User: How does this nanobody sit on its target, a type II toxin-antitoxin system YafQ family toxin from Bacteroidota?

Target: MYRLEYTTNFKKDLKTCKKRGLELHLLQRVIDILQETGTLPNQYRPHKLSGKFEGLWECHIKSDWLLIWQQNDTELVLIMTDTGTHADLY

Starting design: EVQLVESGGGLVQPGGSLRLSCAASGFTFSSYYMSWVRQAPGKGLEWVAVISSSGSSIDYVDSVKGRFTISRDNAKKSLYLQMNSLRAEDTAVYYCARITVLSWILPDAVGVRGQGTLVTVSS

Co-folded model of the target and the binder:
Amino acid sequence: MYRLEYTTNFKKDLKTCKKRGLELHLLQRVIDILQETGTLPNQYRPHKLSGKFEGLWECHIKSDWLLIWQQNDTELVLIMTDTGTHADLY
Amino acid sequence: EVQLVESGGGLVQPGGSLRLSCAASGFTFSSYYMSWVRQAPGKGLEWVAVISSSGSSIDYVDSVKGRFTISRDNAKKSLYLQMNSLRAEDTAVYYCARITVLSWILPDAVGVRGQGTLVTVSS
């Protein structure tokens, strides 16, 4: 079980997702799975990012809906940093 | 399985103090942000305070800043709200709640909260 942390930017992104009519229950489901073991089923396509977001993780809640987080497996911490469409995040 | 039980409410005069407690069970309390929300008579739920999993990050609604203090004890699986300088407008049922993505946006959608404890501030 991982400890969850949320950045100020993530809270801002949640407001944007709500305004766009994205189903926040789907995001909650992904976070619940990730919190339990620190891993996600392949359908969410979790992967490490490089370049600008070096060291962060990304997955797909839906085809154009991303979740980005920082993961510390030593301290068992997940830090939710970004969520939204590709256009919103890139 | 998941339970939150609030206590410590009561009748108090304006300017008085109360300390609310919440006992948590059935989940890993130390892994979650926790919150106090309140519902005044005839009104919807209002977010009051939030505390991070470790207790290192805390935030309040502006109307209670400087008067209320949220705290937690992860070893005892307990959440607290120290309420000082109480005002009539603080009269409400206070709920302990586990923070989720949904609860950041919709306080009444938290799903996991107790039955609440009534605080009445009246002369």

Advisor: All structures and rankings here are predictions, untested by experiment. Numbering is sequential along each chain and follows no antibody scheme.

The binder's CDR1 and CDR2 loops meet the target's strand from Arg3 to Tyr6, with CDR1 also reaching Met1 and Gln35. In CDR3, Val101, Leu102, Trp104 and Ile105 cover a helical target surface that includes Leu14, Leu24 and Leu27. Each mutant is compared with the parent, the best design so far.

User: What does p.Trp104Tyr do?

Advisor: It ranks worse. Tryptophan lies against target Tyr6, Lys11 and Leu14, and with tyrosine the binder cannot be placed reliably. The smaller ring may cover too little in this parent.

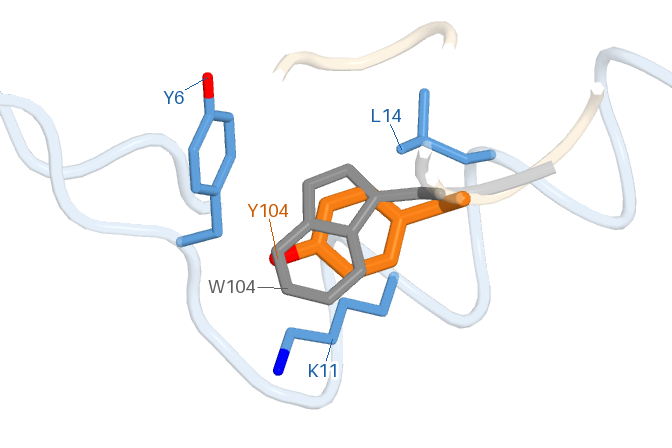
Edit p.Trp104Tyr, with the old side chain gray, the new one orange, and target Tyr6, Lys11 and Leu14 blue. Throughout, dashed lines are the polar contacts of just the one model drawn; the text goes by what most predictions agree on, which may be fewer bonds.

User: And p.Val101Gly?

Advisor: This mutant ranks worse and has no dependable pose. Valine nestles against target Leu14, Leu27 and Gln28. Glycine could still offer the backbone hydrogen bond to Gln28, so lost nonpolar packing is the likelier cause.

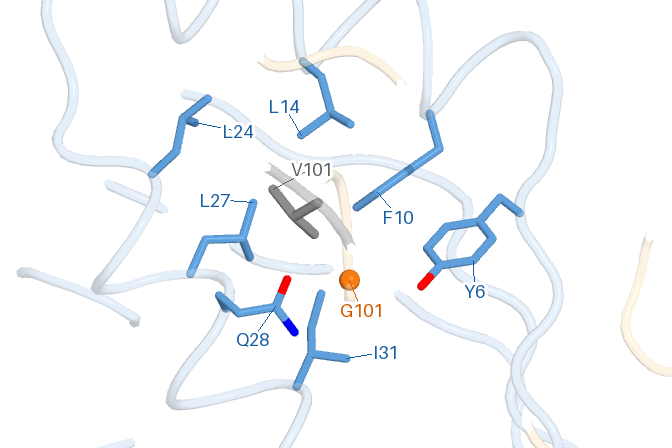
Edit p.Val101Gly, overlaid on the parent's pose, near target Leu14, Leu27 and Gln28.

User: How about p.Tyr33Ile in CDR1?

Advisor: It ranks worse, with its placement uncertain. Tyrosine rests on target Glu5 and Tyr6, hydrogen bonding to Glu5 and the Tyr6 backbone. An isoleucine side chain can make neither bond.

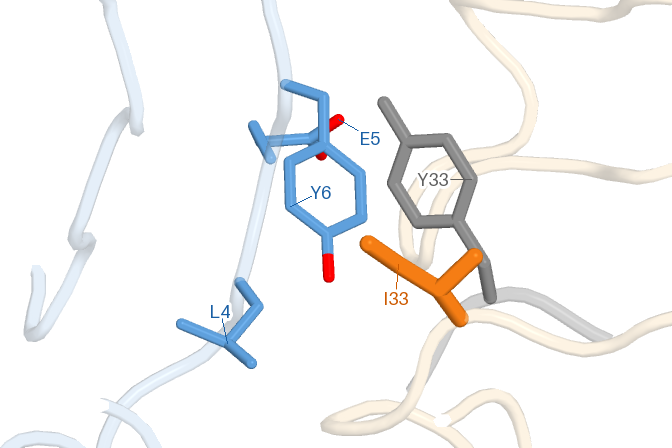
Edit p.Tyr33Ile beside target Leu4, Glu5 and Tyr6.

User: What about p.Ser53Gly in CDR2?

Advisor: It ranks about the same, so the parent stays. Serine contacts target Arg3 and hydrogen bonds to the Leu4 backbone, whereas glycine only grazes Arg3. Those contacts seem dispensable here.

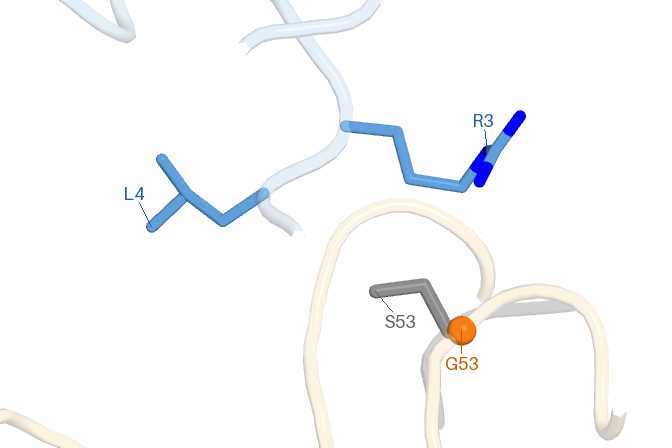
Edit p.Ser53Gly beside target Arg3 and Leu4.

User: And p.Ser30Asp?

Advisor: The ranking hardly moves, and the edit is not kept. Both residues merely brush target Arg3, so the added negative charge finds no salt bridge.

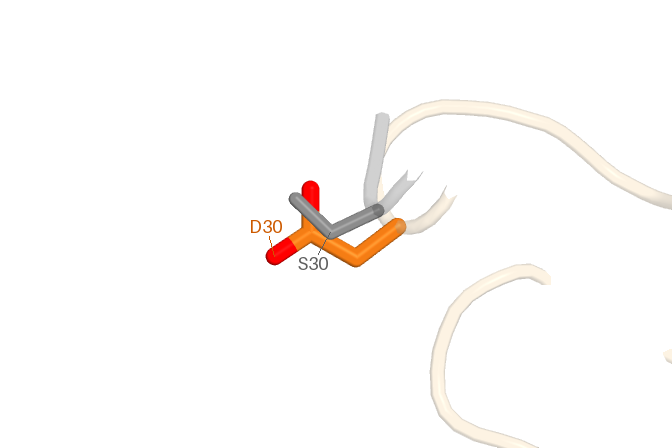
Edit p.Ser30Asp, with no target residue close enough to draw.

User: How does p.Tyr33Ala rank?

Advisor: Worse, and no convincing pose emerges. Alanine removes both the ring that covers target Glu5 and Tyr6 and its hydrogen-bonding hydroxyl.

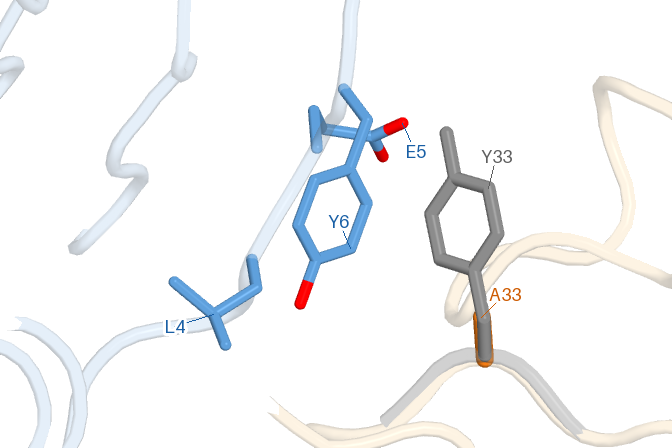
Edit p.Tyr33Ala, overlaid on the parent's pose, near target Leu4, Glu5 and Tyr6.

User: What happens with p.Ser52His?

Advisor: It ranks worse. Serine scarcely reaches target Glu5, so lost contacts do not explain why the pose becomes uncertain. Histidine may be too bulky beside the strand.

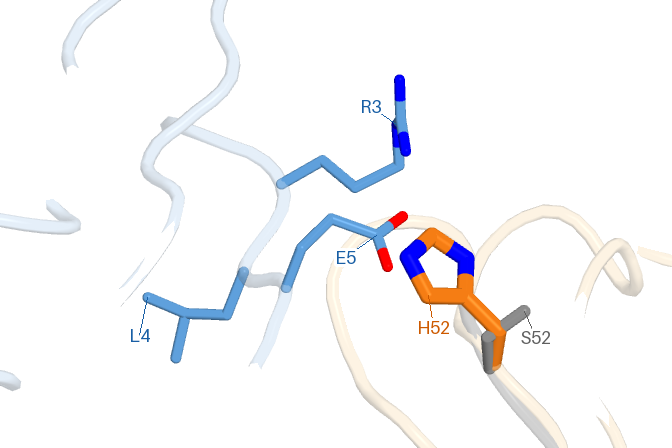
Edit p.Ser52His, overlaid on the parent's pose, near target Arg3, Leu4 and Glu5.

User: And p.Tyr32Phe?

Advisor: This mutant ranks better and becomes the parent. The ring stays against target Gln35 but gives up its hydrogen bond, while binder Val101 gains contact with target Phe10. Removing the hydroxyl may let the binder settle more snugly.

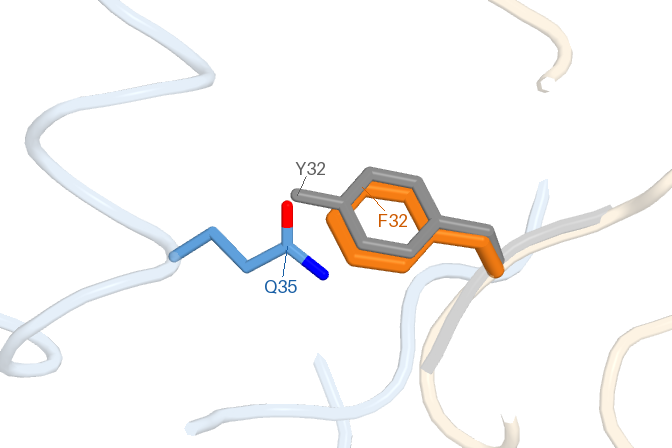
Edit p.Tyr32Phe beside target Gln35.

User: What does p.Tyr33Ile do on this parent?

Advisor: It ranks far worse, with no trustworthy pose. Tyrosine still hydrogen bonds to target Glu5 and covers Glu5 and Tyr6, and Phe32 apparently cannot compensate for its loss.

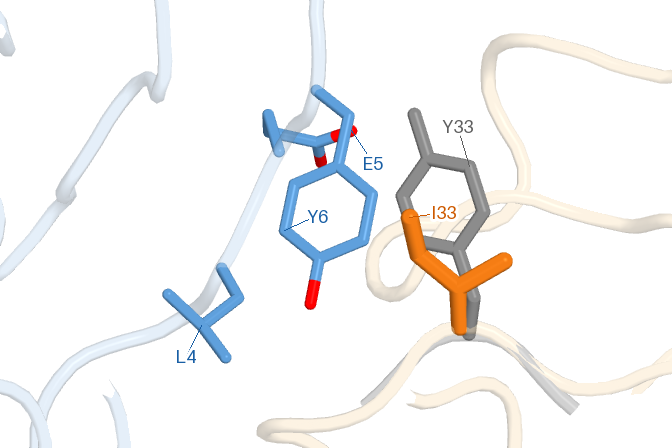
Edit p.Tyr33Ile beside target Leu4, Glu5 and Tyr6.

User: How about p.Phe32Ser?

Advisor: Serine ranks far worse and leaves the placement unresolved. Phenylalanine, like tyrosine before it, leans on target Gln35, which suggests that the ring matters more here than a hydroxyl.

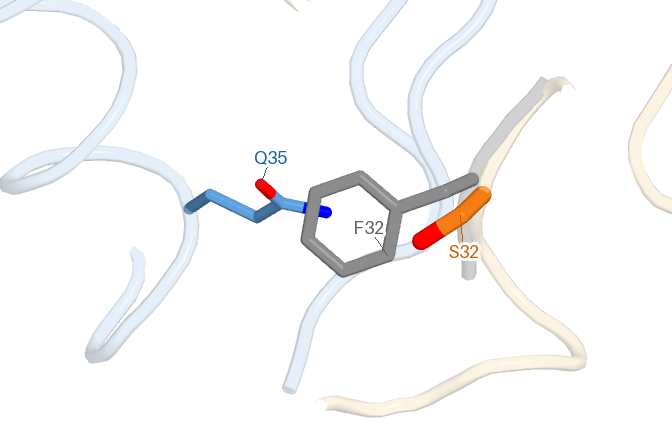
Edit p.Phe32Ser, overlaid on the parent's pose, near target Gln35.

User: And p.Val101Ile?

Advisor: It ranks about level, so valine stays. Isoleucine keeps target Leu14, Leu27 and Gln28, including the backbone hydrogen bond, and trades Phe10 for Tyr6 and Ile31. The pocket seems to accept an extra carbon without rewarding it.

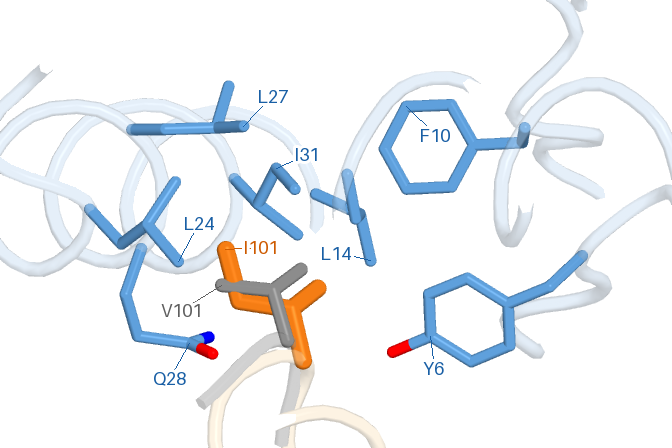
Edit p.Val101Ile among target Tyr6, Phe10, Leu14, Leu27, Gln28 and Ile31.

User: What about p.Ser53Glu?

Advisor: That ranks far worse, with no reliable pose. In this parent, serine touches target Arg3 and hydrogen bonds to Glu5. Since glycine is tolerated in the starting design, crowding or repulsion from Glu5 seems likelier than a need for serine itself.

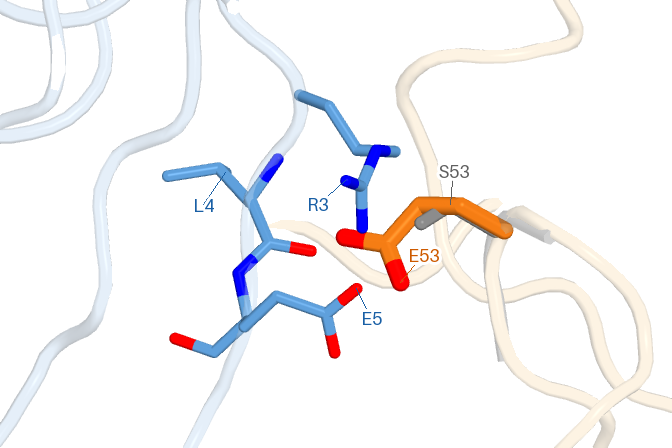
Edit p.Ser53Glu, overlaid on the parent's pose, near target Arg3, Leu4 and Glu5.

User: What does p.Trp104Tyr do on this parent?

Advisor: Here it ranks better and is carried forward. Tyrosine keeps target Tyr6 and Lys11 but loses Leu14. Binder Thr28 gains target Met1, while binder Thr100 and Val101 lose target Gln28 and Phe10, respectively. These contacts do not explain the gain. However, the two parents given this edit differ only at binder position 32, so its effect appears to depend on Phe32.

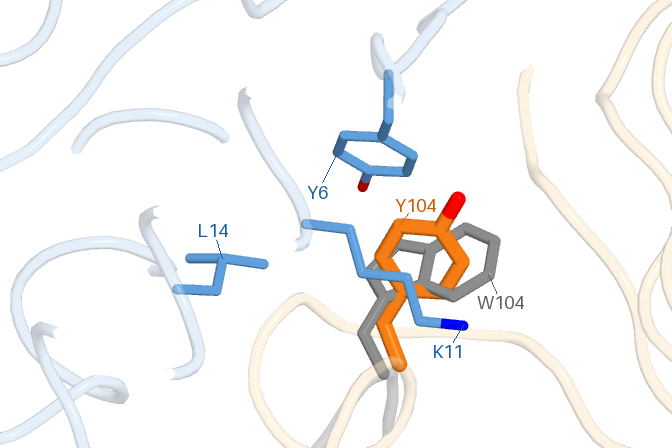
Edit p.Trp104Tyr beside target Tyr6, Lys11 and Leu14.

User: And p.Ser31Gln?

Advisor: The mutant ranks far worse and cannot be positioned with confidence. Serine touches target Met1, and its backbone hydrogen bonds to the Leu4 backbone and to Gln35. A longer side chain may disturb that close approach.

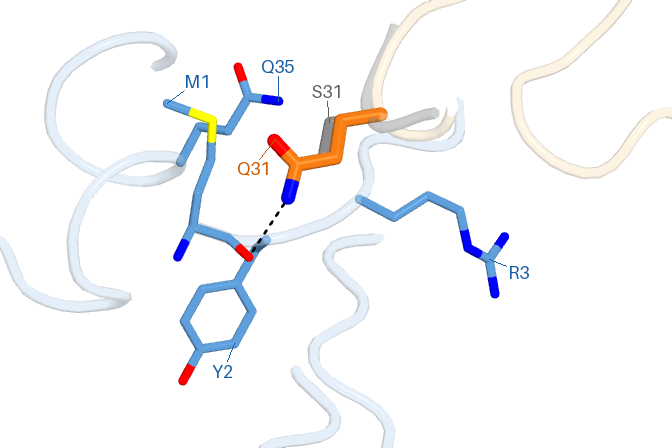
Edit p.Ser31Gln beside target Met1, Tyr2, Arg3 and Gln35.

User: How does p.Tyr104Ala fare?

Advisor: It ranks worse. Tyrosine's packing against target Tyr6 and Lys11 disappears, alanine finds no lasting contact, and the binder shifts. Binder Arg98 gains a salt bridge to target Asp32, and binder Thr100 touches and hydrogen bonds to target Gln28. However, binder Ser31 loses both backbone bonds, and Thr28 leaves target Met1. The ring probably helps orient the whole nanobody.

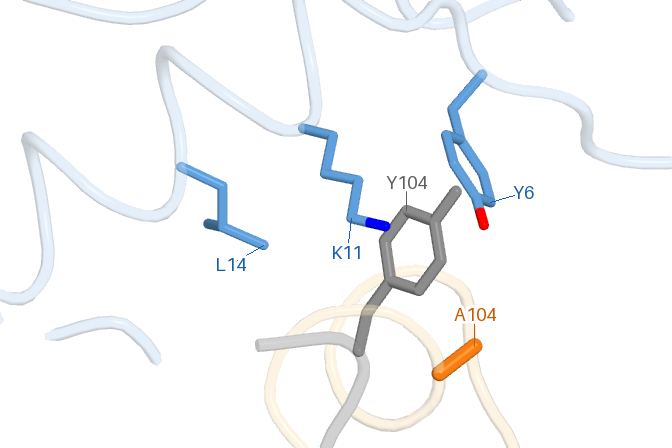
Edit p.Tyr104Ala beside target Tyr6, Lys11 and Leu14.

User: What about p.Ser31Tyr?

Advisor: It ranks far worse. Tyrosine extends the packing from target Met1 to Tyr2 and Arg3 and keeps the backbone bond to Leu4, but loses the one to Gln35. Binder Thr28 also leaves target Met1, and binder Ser53 loses its bond to target Glu5. As with glutamine, bulk seems to spoil the fit.

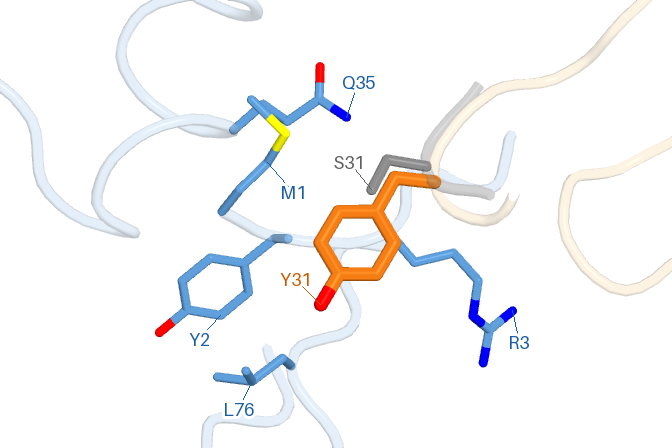
Edit p.Ser31Tyr beside target Met1, Tyr2, Arg3, Gln35 and Leu76.

User: And p.Val101Thr?

Advisor: Threonine ranks worse. The backbone hydrogen bond to target Gln28 gives way to one with Tyr6, and packing trades Leu24 for Phe10 and Ile31. Binder Thr100 and Leu102 gain hydrogen bonds to target Gln28, Ile105 reaches target Lys11, and Thr28 loses target Met1. Burying a hydroxyl among nonpolar residues may cost more than the new bonds repay.

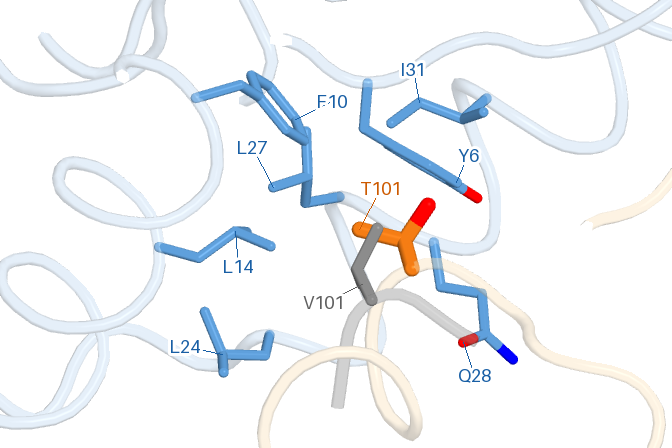
Edit p.Val101Thr among target Tyr6, Phe10, Leu14, Leu27, Gln28 and Ile31.

User: How about p.Leu106Asn?

Advisor: It ranks better and becomes the parent. Leucine lies against target Lys18, whereas asparagine makes no persistent contact. Binder Thr100, Val101 and Leu102 gain packing with target Gln28, Phe10 and His25, respectively, while Thr28 loses target Met1. Releasing this contact may let CDR3 seat better on the helices.

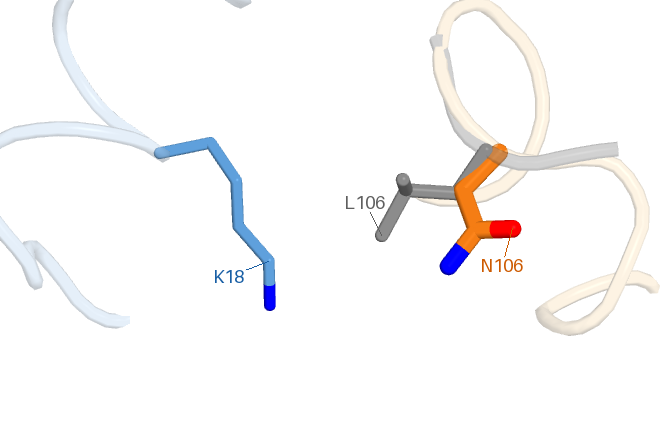
Edit p.Leu106Asn beside target Lys18.

User: Which design is best overall?

Advisor: The one carrying p.Tyr32Phe + p.Trp104Tyr + p.Leu106Asn, which ranks far better than the start and has a confidently predicted interface.

Final design: EVQLVESGGGLVQPGGSLRLSCAASGFTFSSFYMSWVRQAPGKGLEWVAVISSSGSSIDYVDSVKGRFTISRDNAKKSLYLQMNSLRAEDTAVYYCARITVLSYINPDAVGVRGQGTLVTVSS

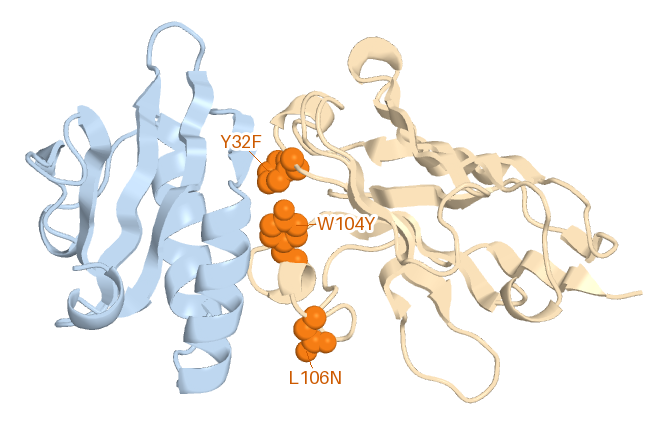
The final complex, with the target pale blue, the binder pale orange, and side chains that differ from the start as orange spheres.

User: What does this target want from a binder?

Advisor: Around the target's strand and Gln35, the predictions favor a small residue at binder position 31 with its backbone bonds intact, phenylalanine at 32, and tyrosine at 33 to hydrogen bond with target Glu5. Small residues also suit binder positions 52 and 53.

On the helices, they favor valine or isoleucine at binder position 101 and an aromatic ring at 104, preferably tyrosine when Phe32 is present. Asparagine is preferred to leucine at 106. Binder Leu102 and Ile105 add nonpolar packing, though no mutant tests them.

The predictions disfavor bulk at binder positions 31 and 52, glutamate at 53, glycine or threonine at 101, and losing the ring at 32, 33 or 104.